Engineer: What surface does this binder cover? The target is a bacterial glycine cleavage T protein, or aminomethyl transferase, and the binder is an 81-residue minibinder.

Target sequence: MRFDHDFLGREALEVEKAAPRRVLRTLVWDAEDVADVYASLFRPGEAYEYMDMPRDQRGFMWADRVTRAGQTVGVATSRGYSYWFRQMLSLSTLDVAASELGTELTVHWGRPGGRQKEIRAVVAAAPYKQDRSRGDLRPR

Starting binder: GRLPEDFTEVSIDALPDPDDPDEVIAVVVIENADGRLLALPNPLRGTPDEVLDELKRLGFDSPDVRIFFDDDGRPTRAERV

This is the structural model for those sequences.
Amino acid sequence: MRFDHDFLGREALEVEKAAPRRVLRTLVWDAEDVADVYASLFRPGEAYEYMDMPRDQRGFMWADRVTRAGQTVGVATSRGYSYWFRQMLSLSTLDVAASELGTELTVHWGRPGGRQKEIRAVVAAAPYKQDRSRGDLRPR
Amino acid sequence: GRLPEDFTEVSIDALPDPDDPDEVIAVVVIENADGRLLALPNPLRGTPDEVLDELKRLGFDSPDVRIFFDDDGRPTRAERV
Repeated sequence: MRFDHDFLGREALEVEKAAPRRVLRTLVWDAEDVADVYASLFRPGEAYEYMDMPRDQRGFMWADRVTRAGQTVGVATSRGYSYWFRQMLSLSTLDVAASELGTELTVHWGRPGGRQKEIRAVVAAAPYKQDRSRGDLRPR
Repeated sequence: GRLPEDFTEVSIDALPDPDDPDEVIAVVVIENADGRLLALPNPLRGTPDEVLDELKRLGFDSPDVRIFFDDDGRPTRAERV
């Protein structure tokens, strides 16, 4: 058998330069910026990429880059709309330096080559507000 | 849900679980050939070895995929070789 799993794993540990440490947070997407994405469907010119309202999340989903002052600080994942809070939310892994609760960050919405929308988002705790009726998002 | 075949790079953020210090929360983000980002809807959770086992089941131990690890043995990224 040619599985040299430990060797490949250990050998591939040419020590990667330490990336900034990251933490898991919720991002609360700005409601007016989200609404503008939908409003673009009714304007002349190219609309923004359609922003679906995901239901049950299965398989790989579209994720979005997160920046602060033009610098990449993380990624937004697991985007979904909360009927309870009336908010578009996502998880995000963020550099620690950009992760203080209440920090405003930018989520970049749009497919490569298409029209891009900078969506404001505010850092919140993960899990978000401990909504017990929604359950734990961890895989089982 | 297996690793898409058109990926170019994968980042894995294996974060310490604040509620269980022996476990990590691994957020897996894939960049495909068009530059689009995809992620699992839920992070992987478990010890580093349990997360690695799940990555293997998702296709990360195939012959044309190489996983990289940090000094603590946590996976940090993968690439097509």

Analyst: Mostly strands and their neighbouring loops. Binder L37 and A39 pair backbone to backbone with target A63 and M61, while binder P4, I30, L38 and L40 gather around target F60. Binder L15, V27 and V29 cover target V23, L24, V75 and T93, and binder D13 forms a salt bridge with target R22. All structures and binding effects here are computed estimates that only experiments could confirm.

Engineer: With F69T in the binder, is binding tightened or loosened?

Analyst: Seemingly neither, in the prediction. F69, on the fifth strand, has no lasting target contact, and threonine only grazes the target from L13 to E16. The starting design remains the incumbent, our best so far.

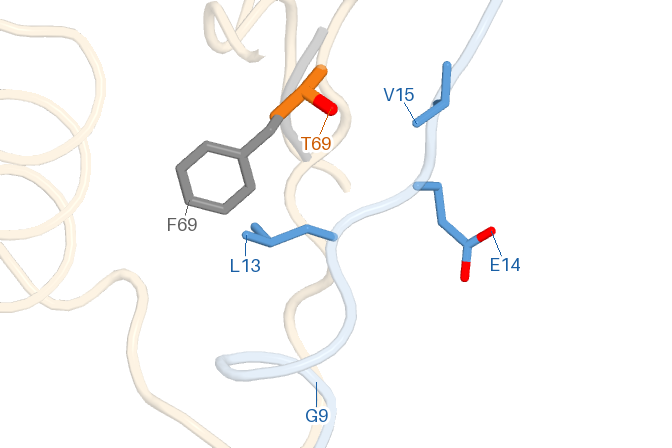
F69T near target G9, L13, E14 and V15, with the old side chain gray, the new one orange and target residues blue. In every panel, a dashed line is a polar contact in that particular model; the text counts only contacts that most of the models share.

Engineer: Suppose E31Q were present. Would this become a poorer binder?

Analyst: No, it is predicted to be about as good as before. The swap removes a charge from the second strand, where neither side chain holds the target steadily. Binder L37 picks up target V75 without evident benefit, and the incumbent stays.

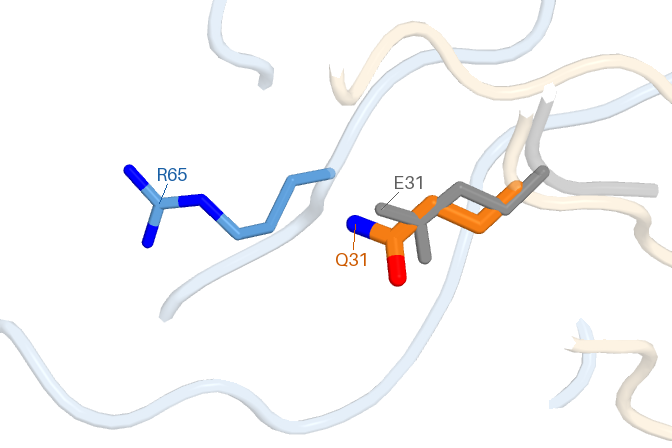
E31Q beside target R65.

Engineer: Claim: the L40V variant and the incumbent bind about equally. True or false?

Analyst: True, as modelled. On the third strand, the shorter valine still meets target F60 as leucine does, which apparently suffices in this design. The swap is not kept.

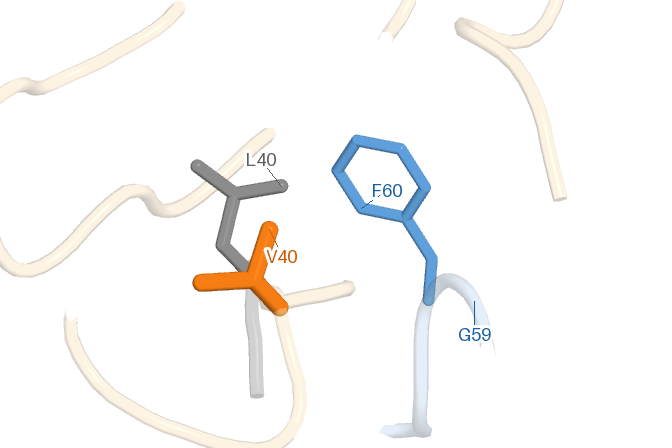
L40V with target G59 and F60.

Engineer: Would you label E23L a gain, a loss or neutral for binding?

Analyst: Neutral, by the prediction. This loop position has no steady target partner whether acidic or hydrophobic, so E23 stays.

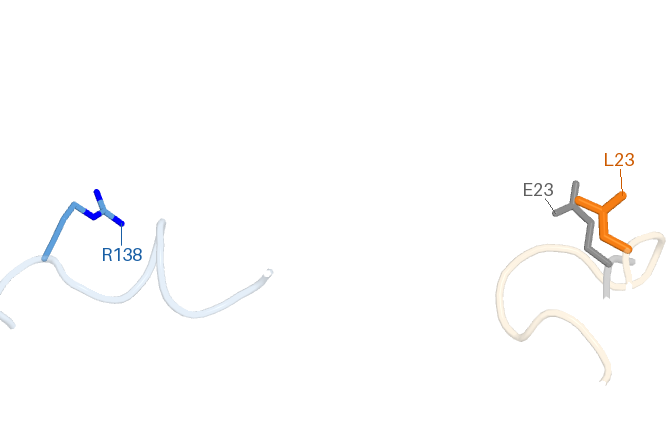
E23L with target R138.

Engineer: Does N42S/D70E make the association less stable?

Analyst: No, computed stability is about the same. Both swaps lie in loops. Binder N42 rests against target L137, whereas serine only brushes target S78, and neither acid at binder position 70 engages the target. The pair is left behind.

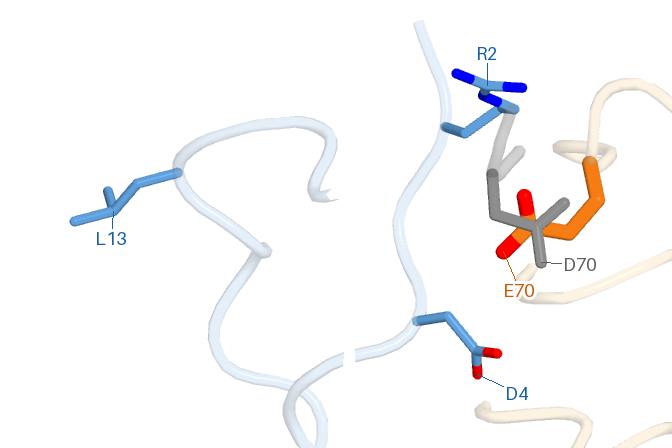
D70E with target R2, D4 and L13.

Engineer: Does K56E tighten or loosen binding?

Analyst: Neither, going by the prediction. On the first helix, lysine just skims target H5, while glutamate forms a salt bridge with target R2. Such a pair may only repay the cost of taking its charges away from water. The incumbent holds.

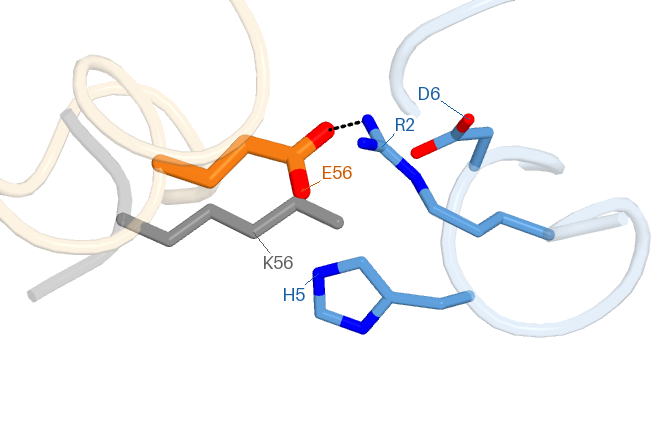
K56E near target R2, H5 and D6.

Engineer: Suppose the binder carried F60L. Would it bind more poorly?

Analyst: No, it is predicted to bind better, and it becomes the incumbent. Neither residue at this binder loop position steadily touches the target. Elsewhere, binder L3 meets the target's own F60, and binder R66 forms a salt bridge with target E14. The benefit may be indirect, since local contacts don't explain it.

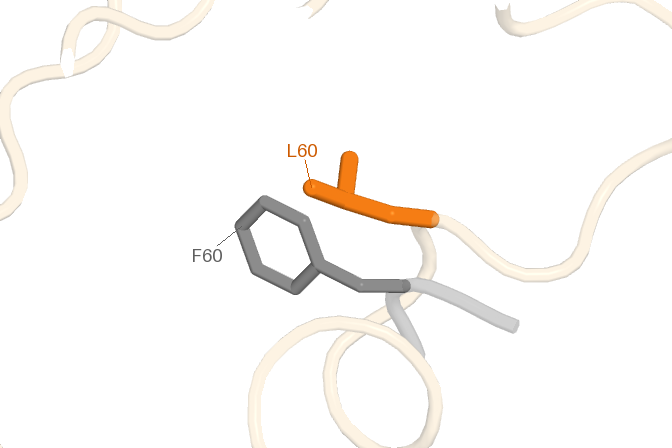
Binder swap F60L, with no target residue close enough to draw.

Engineer: Claim: adding E9M leaves binding about equal to the incumbent's. True or false?

Analyst: False; the variant is predicted to bind better. Glutamate on the first strand has no steady partner, but methionine lies against target F3 and F7, and its flexible, nonpolar chain plausibly suits those rings. The binder repositions, bringing its F7 onto target W62, its I12 onto target F3 and its R2 near the similarly charged target R111. The recent contacts of binder L3 and R66 disappear. E9M is carried forward.

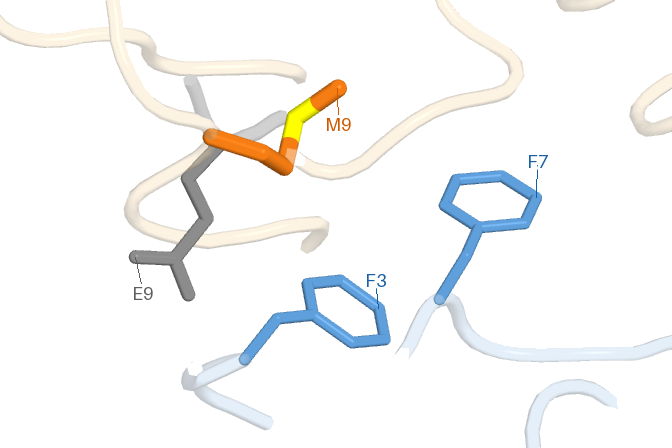
E9M with target F3 and F7.

Engineer: Is R36E/P41A a gain, a loss or neutral?

Analyst: A predicted gain, and both swaps join the incumbent. On the third strand, binder R36 puts positive charge beside target R111. Glutamate makes a salt bridge there instead, while still touching target W62 and P112.

In the following loop, alanine retains proline's contacts with target Q57, R58, M61 and S78, and adds a backbone hydrogen bond to target G59. Unlike proline, it has an amide hydrogen to donate. Binder N42 also bonds to the backbone of target Q57, and binder L52 reaches target L8, though binder P75 and A78 leave target F60. Either swap could help, and this trial cannot divide the credit.

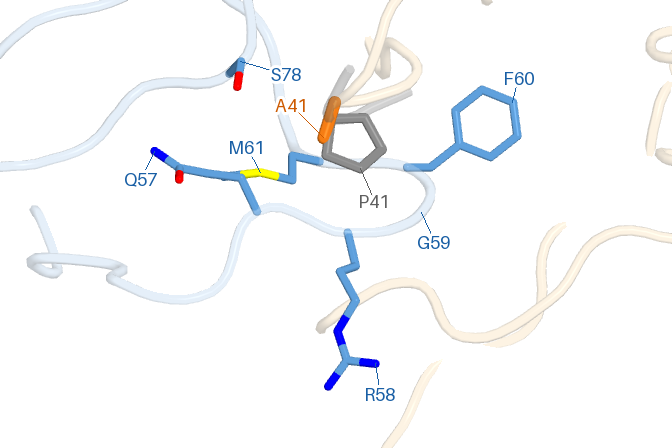
P41A among target Q57, R58, G59, F60, M61 and S78.

Engineer: Does V27L make the association less stable?

Analyst: No, modelled stability is about the same. Valine on the second strand sits against target T93, and the longer leucine also reaches target L24. The extra reach brings no clear advantage, so V27 stays.

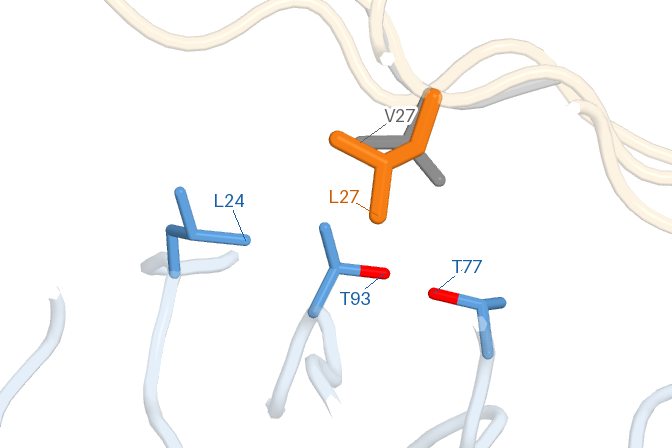
V27L with target L24, T77 and T93.

Engineer: With L60F, restoring the binder's original residue, is binding tightened or loosened?

Analyst: Loosened, by the look of the prediction. In the present incumbent, binder L60 touches target F60. Phenylalanine loses that contact and the binder moves, taking its R2 and F7 off target W62, although its P4 finds target F60. Leucine seems to fit this arrangement better and is retained.

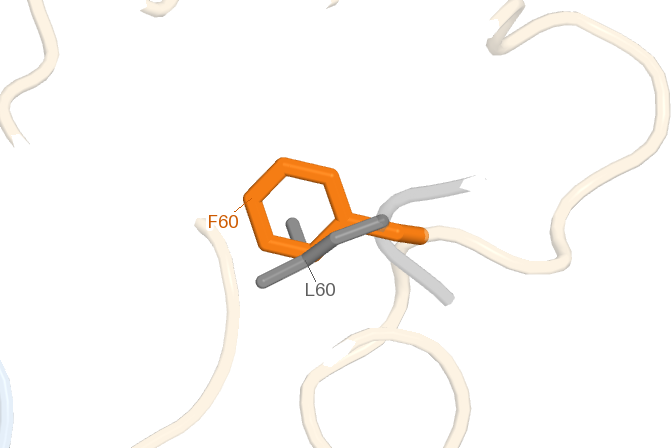
L60F, with the old binder laid onto the new pose and no target residue close enough to draw.

Engineer: Suppose G35P were present. Would this be a poorer binder?

Analyst: Yes, a far poorer one in the prediction, so G35 stays. This third-strand glycine makes a backbone hydrogen bond to target R65. The variant cannot be placed on the target with confidence, so its contacts are unknown. Proline's ring may forbid the backbone shape needed where the strand begins.

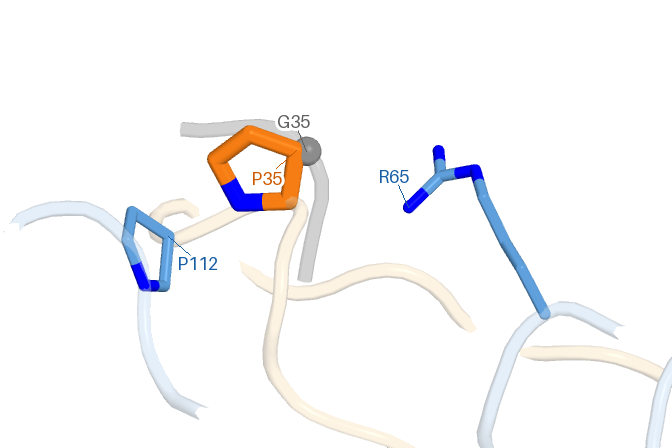
G35P near target R65 and P112, with the variant laid onto the earlier design's pose.

Engineer: Claim: E36I/D61V and the incumbent bind about equally. True or false?

Analyst: False; the variant is expected to bind far worse. Isoleucine still touches target W62 and P112 but cannot form the salt bridge with target R111. In the binder's loop, D61 grazes target F7, while valine has no steady partner. The binder shifts, and its R2 and F7 leave target W62. Its M9 and P75 find target D4 and M1, and its R74 nears the similarly charged target R21. The missing salt bridge is a plausible cause, but D61V may contribute. Neither is kept.

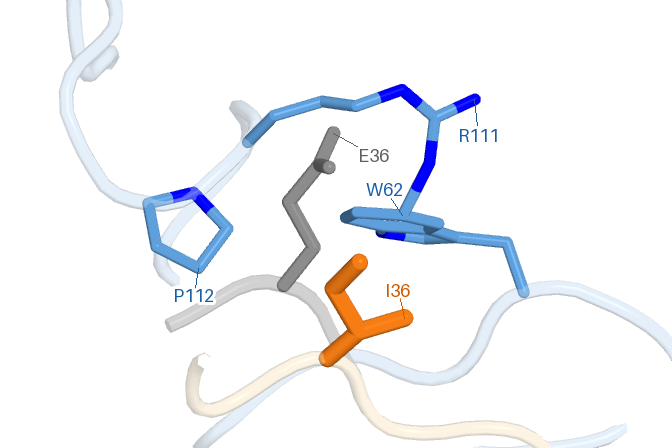
E36I with target W62, R111 and P112.

Engineer: How would you label M9G: gain, loss or neutral?

Analyst: A predicted loss. Glycine has no side chain to replace methionine against target F3. The binder settles differently, with its L3 on target F60 and its R2 and F7 away from target W62. Since methionine also outperforms glutamate here, nonpolar contact probably matters. M9 stays.

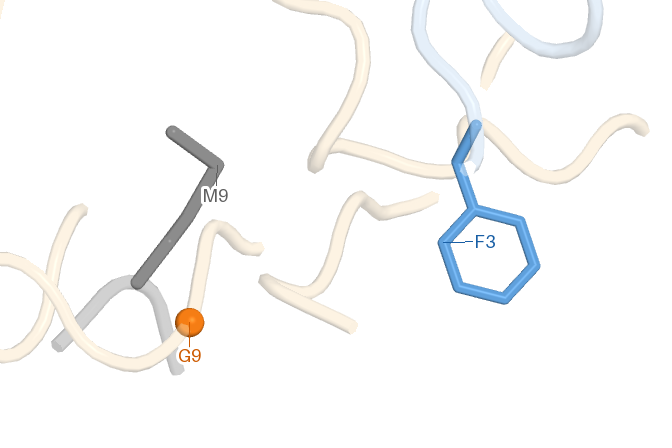
M9G beside target F3.

Engineer: Does S62W make the complex less stable?

Analyst: No, predicted stability is about the same. This loop serine only brushes target F7, and tryptophan finds no steady contact despite its size. Binder G73 loses its backbone hydrogen bond to target W62 at no apparent cost. The incumbent is unchanged.

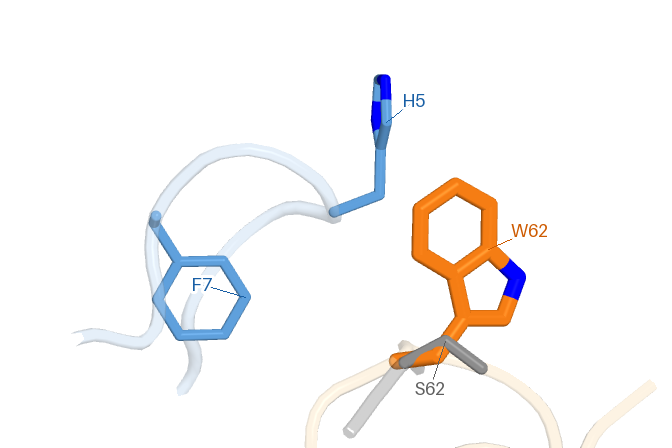
S62W with target H5 and F7.

Engineer: With D34Y/F69R, is binding tightened or loosened?

Analyst: Greatly loosened, as modelled. Binder D34, in a loop, rests on target P112, which tyrosine hardly reaches. Binder F69 by now lies against target W62, and arginine trades that aromatic contact for a salt bridge with target D6. The binder moves, its R2 and F7 leaving target W62 as its L3 and P4 meet target F60. Uncovering W62 may be the cost, although the swaps are not separated, and the neutral F69T trial involves a design where F69 lacks that contact. The pair is dropped.

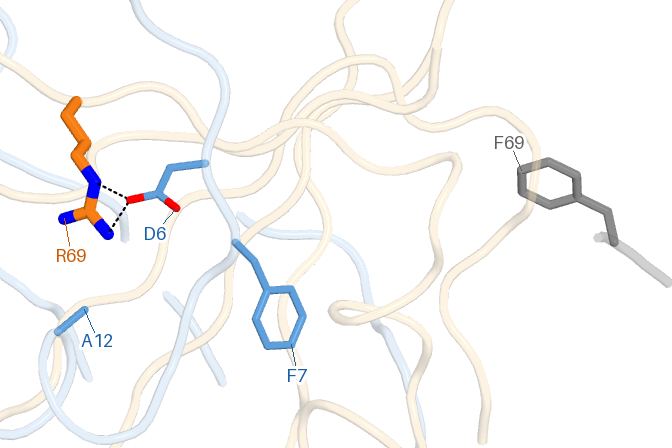
F69R near target D6, F7 and A12, with the old binder laid onto the new pose.

Engineer: Suppose L40V were made in the present incumbent. Would it become a poorer binder?

Analyst: Yes, far poorer, according to the prediction. Valine still touches target F60, but the binder repositions, gaining a contact between its L3 and target F60 while its R2 and F7 lose target W62. The same swap is neutral in the starting design, and the local contact doesn't explain the difference. Perhaps the newer arrangement depends on leucine's longer reach. L40 stays.

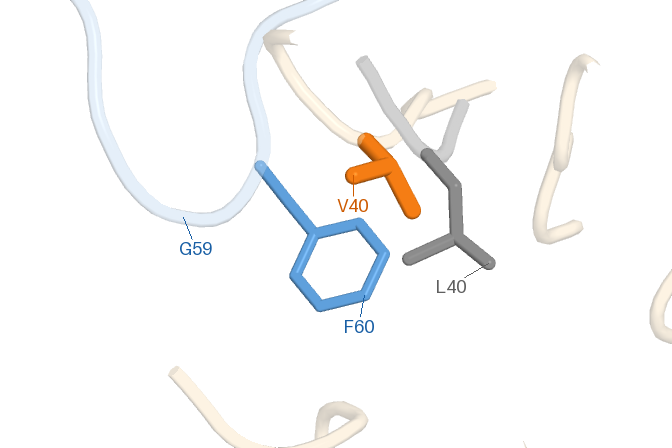
L40V beside target G59 and F60.

Engineer: Claim: D13E and the incumbent bind about equally. True or false?

Analyst: True, about equally in the prediction. Aspartate on the first strand has a salt bridge with target R22 and a hydrogen bond to target T93. Glutamate still touches those residues but loses the polar bonds and approaches the negative target E16, while binder P75 gains target W62. The contacts don't clearly explain why this costs so little. D13 stays.

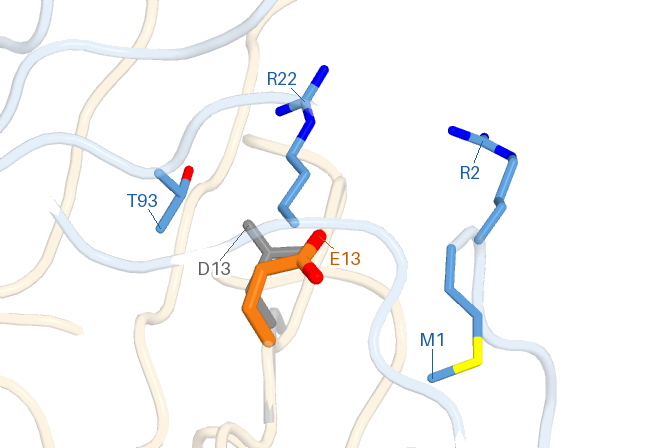
D13E with target M1, R2, R22 and T93.

Engineer: Which design comes out best overall?

Analyst: The one carrying E9M/R36E/P41A/F60L. It is predicted to bind far better than the start, with a confidently modelled interface.

Final binder: GRLPEDFTMVSIDALPDPDDPDEVIAVVVIENADGELLALANPLRGTPDEVLDELKRLGLDSPDVRIFFDDDGRPTRAERV

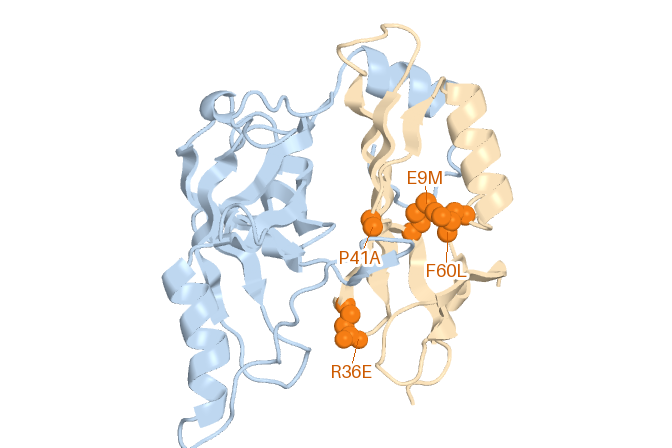
The whole final complex, with the target pale blue, the binder pale orange and side chains that differ from the start as orange spheres.

Engineer: What does this target want from a binder?

Analyst: The predictions favor backbone pairing from binder L37, A39 and A41 to target A63, M61 and G59, with glycine at binder position 35. They favor hydrophobic cover for the target's aromatic residues: binder leucines at 40 and 60 against target F60, methionine at 9 against target F3, and binder F7 and F69 against target W62. Glutamate at binder position 36, facing target R111, is favored together with alanine at 41, though their separate worth is unknown.

They argue against proline at binder position 35, glycine at 9, phenylalanine at 60, valine at 40 in the final arrangement, and the pairs E36I/D61V and D34Y/F69R. An added salt bridge or larger side chain is not enough in itself. The recurring sign to avoid, shared by every losing variant with a modelled pose, is a shift that pulls binder R2 and F7 off target W62.